Q: The target is an HTH arsR-type domain-containing protein from Bacillota.

Target sequence: MEVKTDAHKAYMIQKAQLIKAMAHPIRLCVLDELIQNGEKNVSQINDCMGVSQSNLSQHLSKLRDLGIVESTKLGNQIYYRCEREDVIAIVNVIMRGER

Starting minibinder: MDDEQLELIQFFDALADALLAAFANGNSDESLEQALAALINGDDEEAERTAQDLARRFGGGDWRRFPRRDARRLLRAFRSFLREPS

Computed backbone of the complex, before any changes:
Amino acid sequence: MEVKTDAHKAYMIQKAQLIKAMAHPIRLCVLDELIQNGEKNVSQINDCMGVSQSNLSQHLSKLRDLGIVESTKLGNQIYYRCEREDVIAIVNVIMRGER
Amino acid sequence: MDDEQLELIQFFDALADALLAAFANGNSDESLEQALAALINGDDEEAERTAQDLARRFGGGDWRRFPRRDARRLLRAFRSFLREPS
Repeated sequence: MEVKTDAHKAYMIQKAQLIKAMAHPIRLCVLDELIQNGEKNVSQINDCMGVSQSNLSQHLSKLRDLGIVESTKLGNQIYYRCEREDVIAIVNVIMRGER
Repeated sequence: MDDEQLELIQFFDALADALLAAFANGNSDESLEQALAALINGDDEEAERTAQDLARRFGGGDWRRFPRRDARRLLRAFRSFLREPS
């Protein structure tokens, strides 16, 4: 099996997994919040979303595991941010379609 | 979240399902691989036609019901997202 063929497949599978993670109403809202309003901890994101903190933490963990968001510990709080331009472009189209 | 946003999510999800069907199972459908190549590397008309066919095939709804500008913006973002770096 050719290395180029295997690398291409891995690349496309990885990209598809990122798309599947973004193609979710709650995760898109979380990403939109971070992109528009800057980094936030779970409590600050939950104030805007109205879902349980446990549910929100699961979504953030999935986004972080896939490299869609990054986190920083500041004191006892974990702050999340989304700075990937490829992700930002897709989220903006879905959430801000009229622009 | 309004209905248009949900339909765009479904369209985007359908294109991801097309990618997984083509690449994740190890046994690609040559027709599907050719369609994805056209989507990624074709001109705008070919890419748009192909996106419509793939969305219909994978349950992404009726692409023609979307406002054309939003659909074209999503397709452009999707193609850019998939392109391998030079």

A: All structures and outcomes here are computed predictions about the interface, not measurements.

Q: What happens with alanine in place of the binder's Leu19 and tyrosine in place of Leu82?

A: The variant comes out behind in the prediction, so the starting design remains the parent sequence, the best so far. In helix 1, Leu19 rests against target Ala16, which alanine hardly reaches. In helix 4, Tyr82 adds contacts with target Met12, Ala16 and Ile19, but binder Phe23 loses target His8. Either replacement could be responsible.

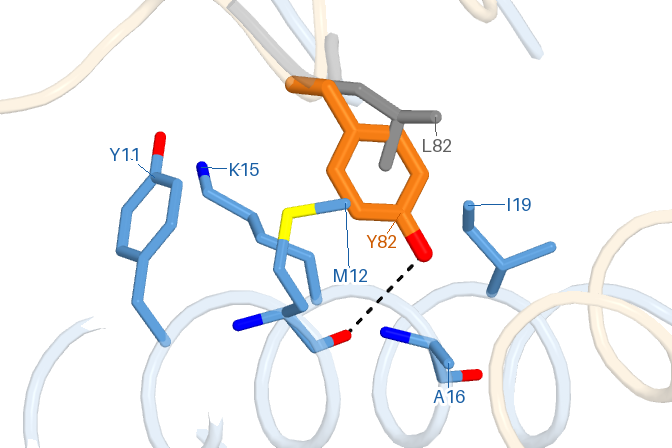
Tyrosine in place of Leu82 near target Met12, Lys15 and Ile19, with the old side chain gray, the new one orange and the target blue. Only one of the repeated predictions is pictured each time, with dashes for its possible hydrogen bonds; the description keeps to bonds found in a majority of the models.

Q: And glutamate in place of Leu20, with lysine in place of Phe81?

A: This is predicted to be very damaging, and no reliable bound arrangement emerges. Leu20 lies against target Ala16, while Phe81 nestles among target Lys15, Leu18, Ile19, Met22, Asp86 and Ile90. Putting charges on these largely nonpolar surfaces is probably costly.

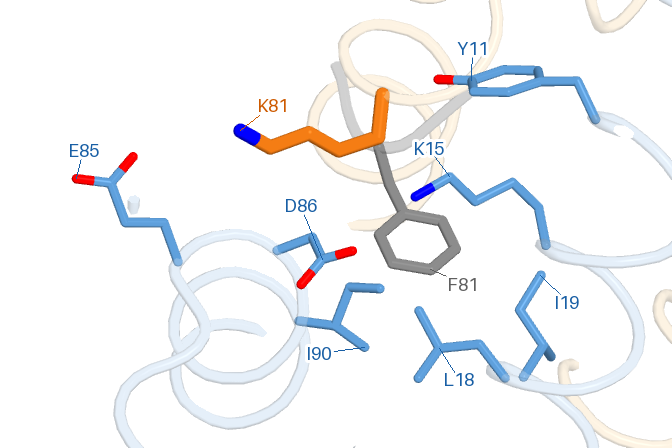
Lysine in place of Phe81, with target Leu18, Ile19 and Ile90.

Q: What about leucine in place of Ala77 and tyrosine in place of Glu84?

A: The pair is predicted to be tolerated, with no clear gain, and is not kept. Leu77 extends helix 4's contact from target Val93 to Ala89. In the tail, Tyr84 lies against target His8 and Tyr11 but gives up glutamate's hydrogen bond to His8. Gains and losses may cancel.

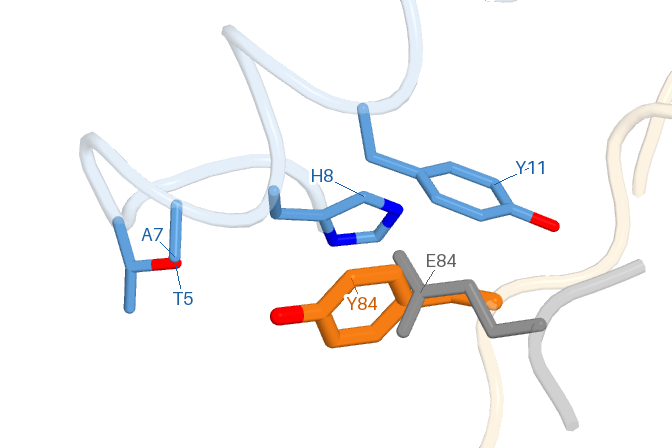
Tyrosine in place of Glu84, beside target His8 and Tyr11.

Q: How does helix 1 take glutamate in place of Asp13 and tryptophan in place of Ala16?

A: The variant falls far behind in the prediction, with no dependable placement on the target. In the parent sequence, Asp13 forms a salt bridge with target Lys20, and Ala16 fits against target Ile19 and Lys20. Glutamate preserves the charge, so crowding by tryptophan seems the likelier cause.

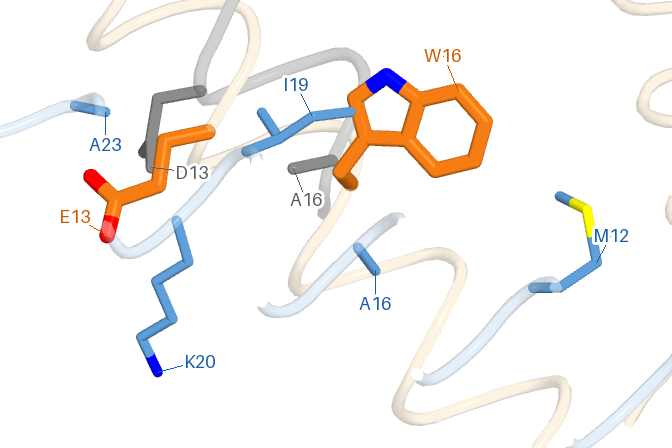
Tryptophan in place of Ala16 and glutamate in place of Asp13, near target Ile19 and Lys20.

Q: Suppose tryptophan goes in place of the binder's Met1, and glutamate in place of Asp17?

A: That is predicted to be harmful. The N-terminal tryptophan keeps methionine's contacts with target Pro25 and Met95 and adds Leu28 and Cys29. Glu17 retains the salt bridge to target Lys20, although binder Asp13 no longer packs against that lysine. The contacts give no clear reason for the setback.

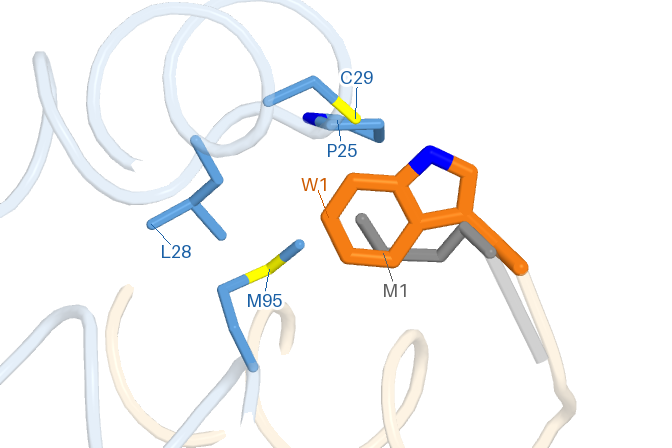
Tryptophan in place of Met1, with target Pro25, Leu28, Cys29 and Met95.

Q: What comes of glutamine in place of Phe81 and tyrosine in place of Leu82?

A: The prediction puts this far behind, and the binder's position becomes uncertain. Glutamine is neutral but polar, and probably a poor substitute for a ring against target Leu18, Ile19 and Ile90. Tyr82, replacing a leucine that lies on target Lys15, may share the blame.

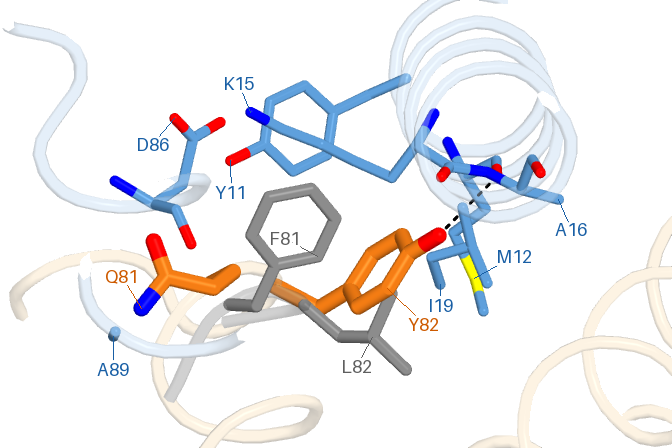
Glutamine in place of Phe81 and tyrosine in place of Leu82, near target Lys15, Ile19 and Asp86.

Q: And in the loops, serine in place of Gly26 and tyrosine in place of Arg83?

A: Together they are predicted to be damaging. Position 26 makes no lasting target contact either way. Arg83 has a backbone hydrogen bond to target Tyr11, which Tyr83 only grazes, and binder Glu84 also stops packing there. A backbone bond needs no particular side chain, so the tail may have shifted.

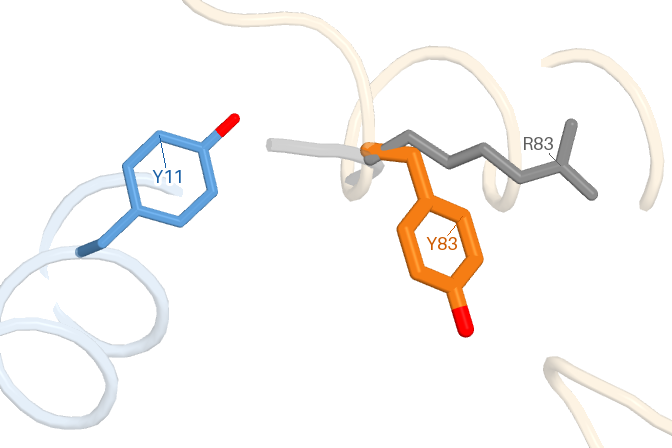
Tyrosine in place of Arg83, beside target Tyr11.

Q: What about leucine in place of Phe81 and tryptophan in place of Arg83?

A: This variant comes out behind in the prediction. Leu81 still touches target Ile19 and Ile90 but loses Leu18, Met22 and the backbone hydrogen bond to Lys15. Trp83 loses the bond to target Tyr11. Leucine appears to fill the hydrophobic site less completely, though its share of the cost is unknown.

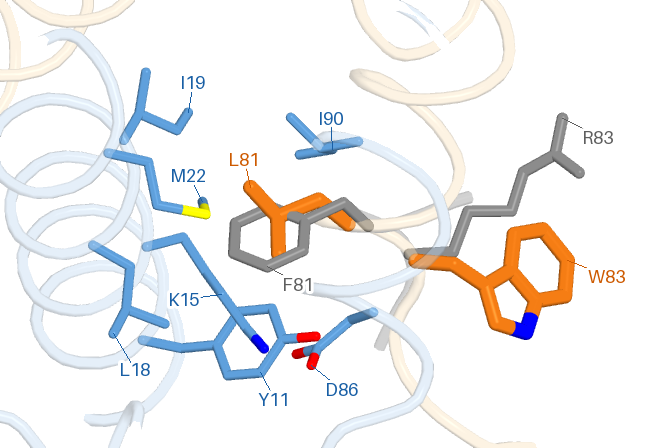
Leucine in place of Phe81 and tryptophan in place of Arg83, with target Tyr11, Leu18 and Met22.

Q: How about histidine in place of Gln5, with tyrosine in place of Leu82?

A: The combination is predicted to be very harmful. In helix 1, His5 keeps glutamine's hydrogen bond to the backbone of target Met95 and adds one to Ile94. Tyr82 reaches target Met12, Ala16 and Ile19, but binder positions 81 to 83 lose their backbone bonds to target Lys15 and Tyr11. Every Tyr82 variant trails, suggesting that its bulk fits poorly, although it never appears alone.

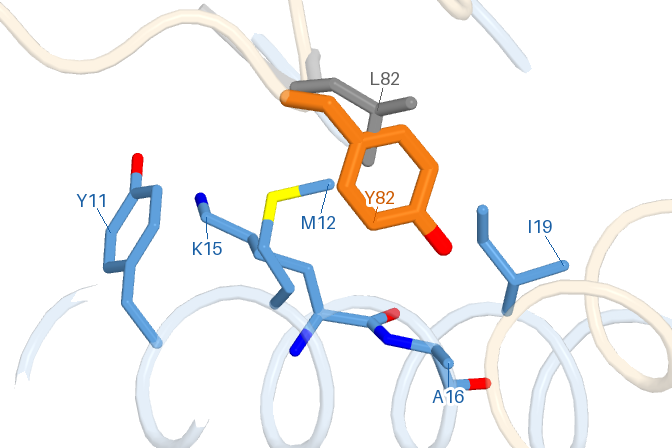
Tyrosine in place of Leu82, with target Tyr11, Lys15 and Ala16.

Q: What happens in helix 4 with asparagine in place of Asp70 and alanine in place of Arg73?

A: This comes out ahead in the prediction and becomes the parent sequence. Asp70 only brushes target Gly97 and Glu98, whereas Asn70 hydrogen-bonds to the Glu98 backbone. Ala73 trades arginine's bond to the Gly97 backbone for packing against target Val93 and Glu98, and binder Leu74 gains target Ile94. Removing a negative charge near Glu98 and shortening a long side chain may let the target's end settle closer.

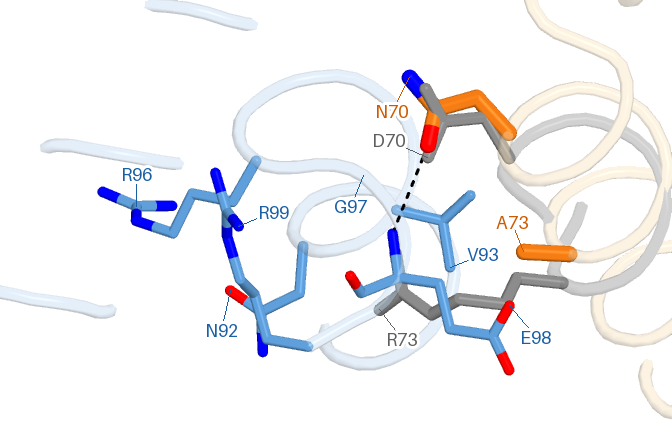
Alanine in place of Arg73 and asparagine in place of Asp70, near target Val93, Gly97 and Glu98.

Q: And glutamine in place of Glu33, with isoleucine in place of Gly61?

A: These are predicted to be advantageous, and both join Asn70 and Ala73 in the parent sequence. Glu33, in helix 2, scarcely meets target Met1, and neither Gln33 nor loop position 61 holds a persistent target contact. The contacts do not explain the gain.

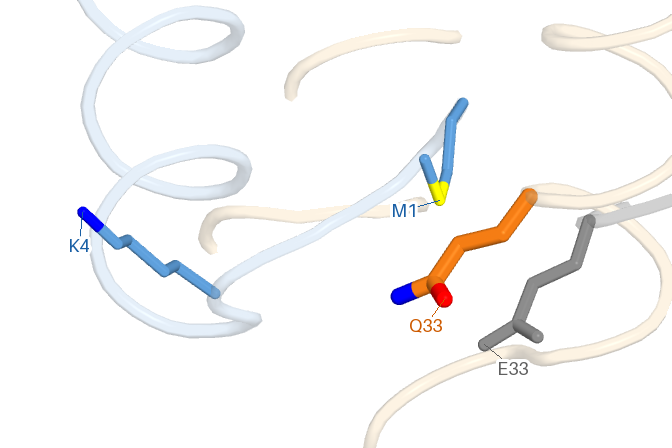
Glutamine in place of Glu33, with target Met1 and Lys4.

Q: What about glycine in place of Ala24 and glutamine in place of Phe78?

A: The prediction leaves this behind the parent sequence. Gly24 nearly loses alanine's contact with target Ile13. In helix 4, Gln78 leaves target Ile19, where phenylalanine sits, and hydrogen-bonds with target Tyr11, Lys15 and Asp86. The polar bonds apparently do not repay the lost nonpolar packing, and glycine may also loosen helix 1.

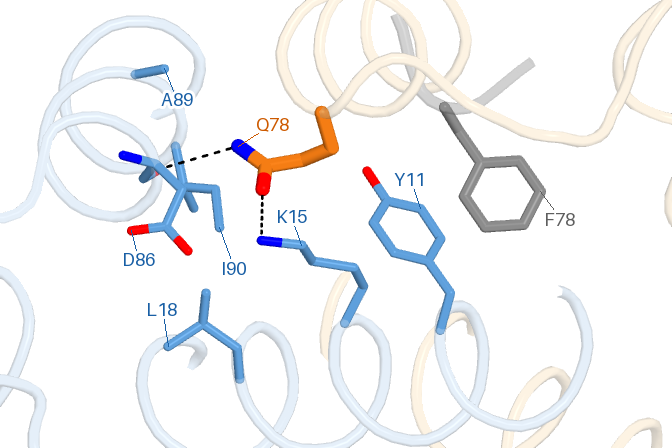
Glutamine in place of Phe78 near target Tyr11, Lys15 and Asp86, with the old binder overlaid on the new pose.

Q: How does the tail take serine in place of Glu84 and asparagine in place of Ser86?

A: They are predicted to be harmless but no improvement, and are not carried forward. Ser84 exchanges the bond to target His8 for bonds with target Tyr11, Lys15 and Asp86, while binder Arg83 loses its bond to Tyr11. Asn86 merely skims the target. The tail seems to have comparable alternative arrangements.

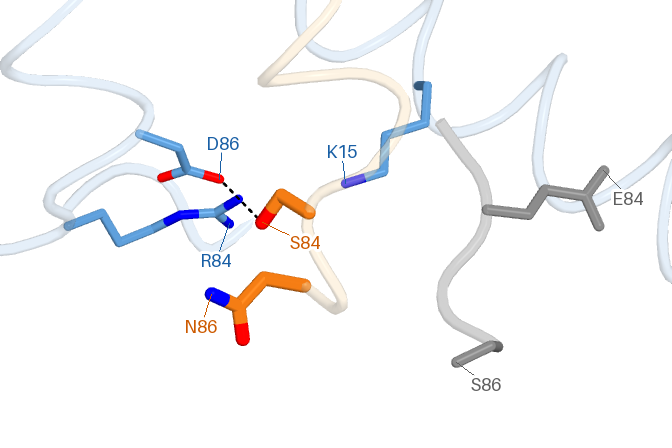
Serine in place of Glu84 and asparagine in place of Ser86 near target Lys15, Arg84 and Asp86, with the old binder overlaid on the new pose.

Q: And isoleucine in place of Leu19, with asparagine in place of Ser86?

A: The variant is predicted to be harmful. Ile19 keeps target Ala16 and adds Met12, while Asn86 stays free of the target. The contacts offer no explanation, though isoleucine's branching near the backbone may suit this helix less well.

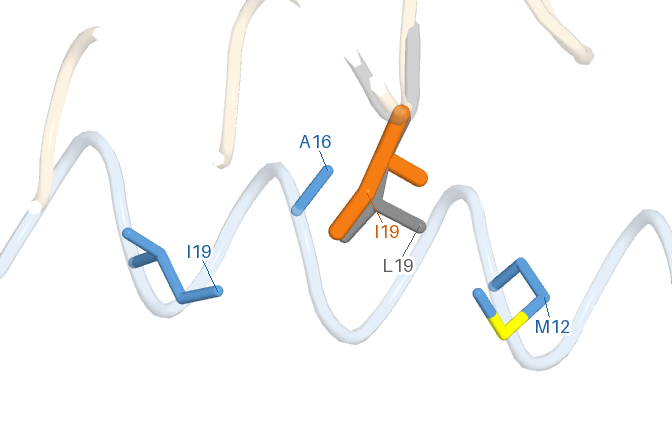
Isoleucine in place of Leu19, beside target Met12 and Ala16.

Q: What about tyrosine in place of Phe23 and serine in place of Glu84?

A: This lands far behind in the prediction. In helix 1, Tyr23 keeps target Lys9 and Met12 but loses His8. Ser84 also leaves His8, bonding to target Lys15 and Asp86. Since Ser84 is tolerated alongside Asn86, suspicion falls on tyrosine's added hydroxyl, without proof.

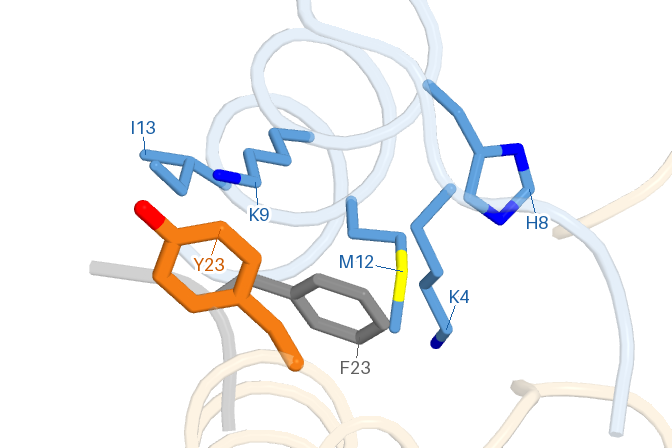
Tyrosine in place of Phe23, with target His8, Lys9 and Met12.

Q: And glutamate in place of Leu20, with asparagine in place of Ser86?

A: This is predicted to be damaging. Glu20 makes only glancing contact with target Ala16 and forms no salt bridge with nearby Lys20. Binder Asp13 and Ala24 lose their packing on target Lys20 and Ile13, respectively. Asn86 again stays clear, so the loss of nonpolar leucine is the likelier cause.

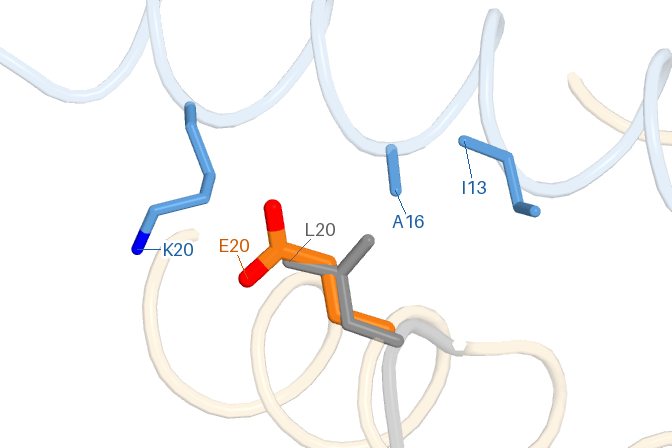
Glutamate in place of Leu20, near target Ile13, Ala16 and Lys20.

Q: Which design is best overall?

A: The one carrying Gln33, Ile61, Asn70 and Ala73. It comes out far ahead of the start in the prediction, with a confidently modelled interface.

Final sequence: MDDEQLELIQFFDALADALLAAFANGNSDESLQQALAALINGDDEEAERTAQDLARRFGGIDWRRFPRRNARALLRAFRSFLREPS

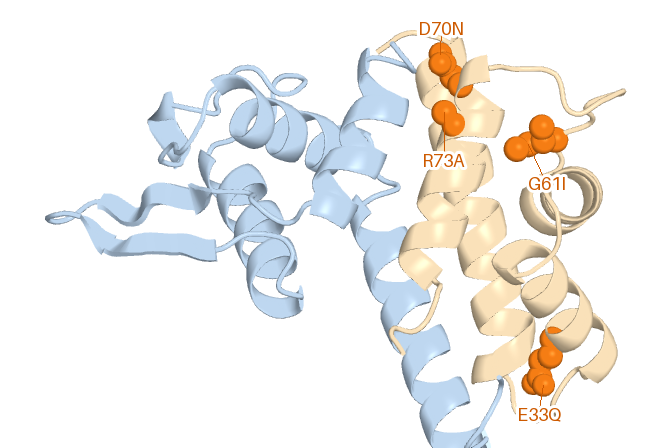
The whole final complex, with the target pale blue, the binder pale orange and the changed side chains as orange spheres.

Q: What does this target want from a binder?

A: The predictions favor a nonpolar face built from helices 1 and 4. Binder Phe12, Phe78 and Phe81 gather around target Ile19, with Phe23 on target Met12, Leu8 and Leu74 on target Ile94, and Ile9 near target Pro25. They favor leucines at binder positions 19, 20 and 82 and small alanines at 16, 24 and 73. At the edges, binder Asp13 and Asp17 pair with target Lys20, while neutral Asn70 and positive Arg76 meet target Glu98.

Because the replacements come in pairs, individual effects remain inferences. The predictions argue against polar side chains at 78 and 81, a charge at 20, extra bulk at 16, 23 and 82, and aromatic rings at 83, even where a replacement adds contacts.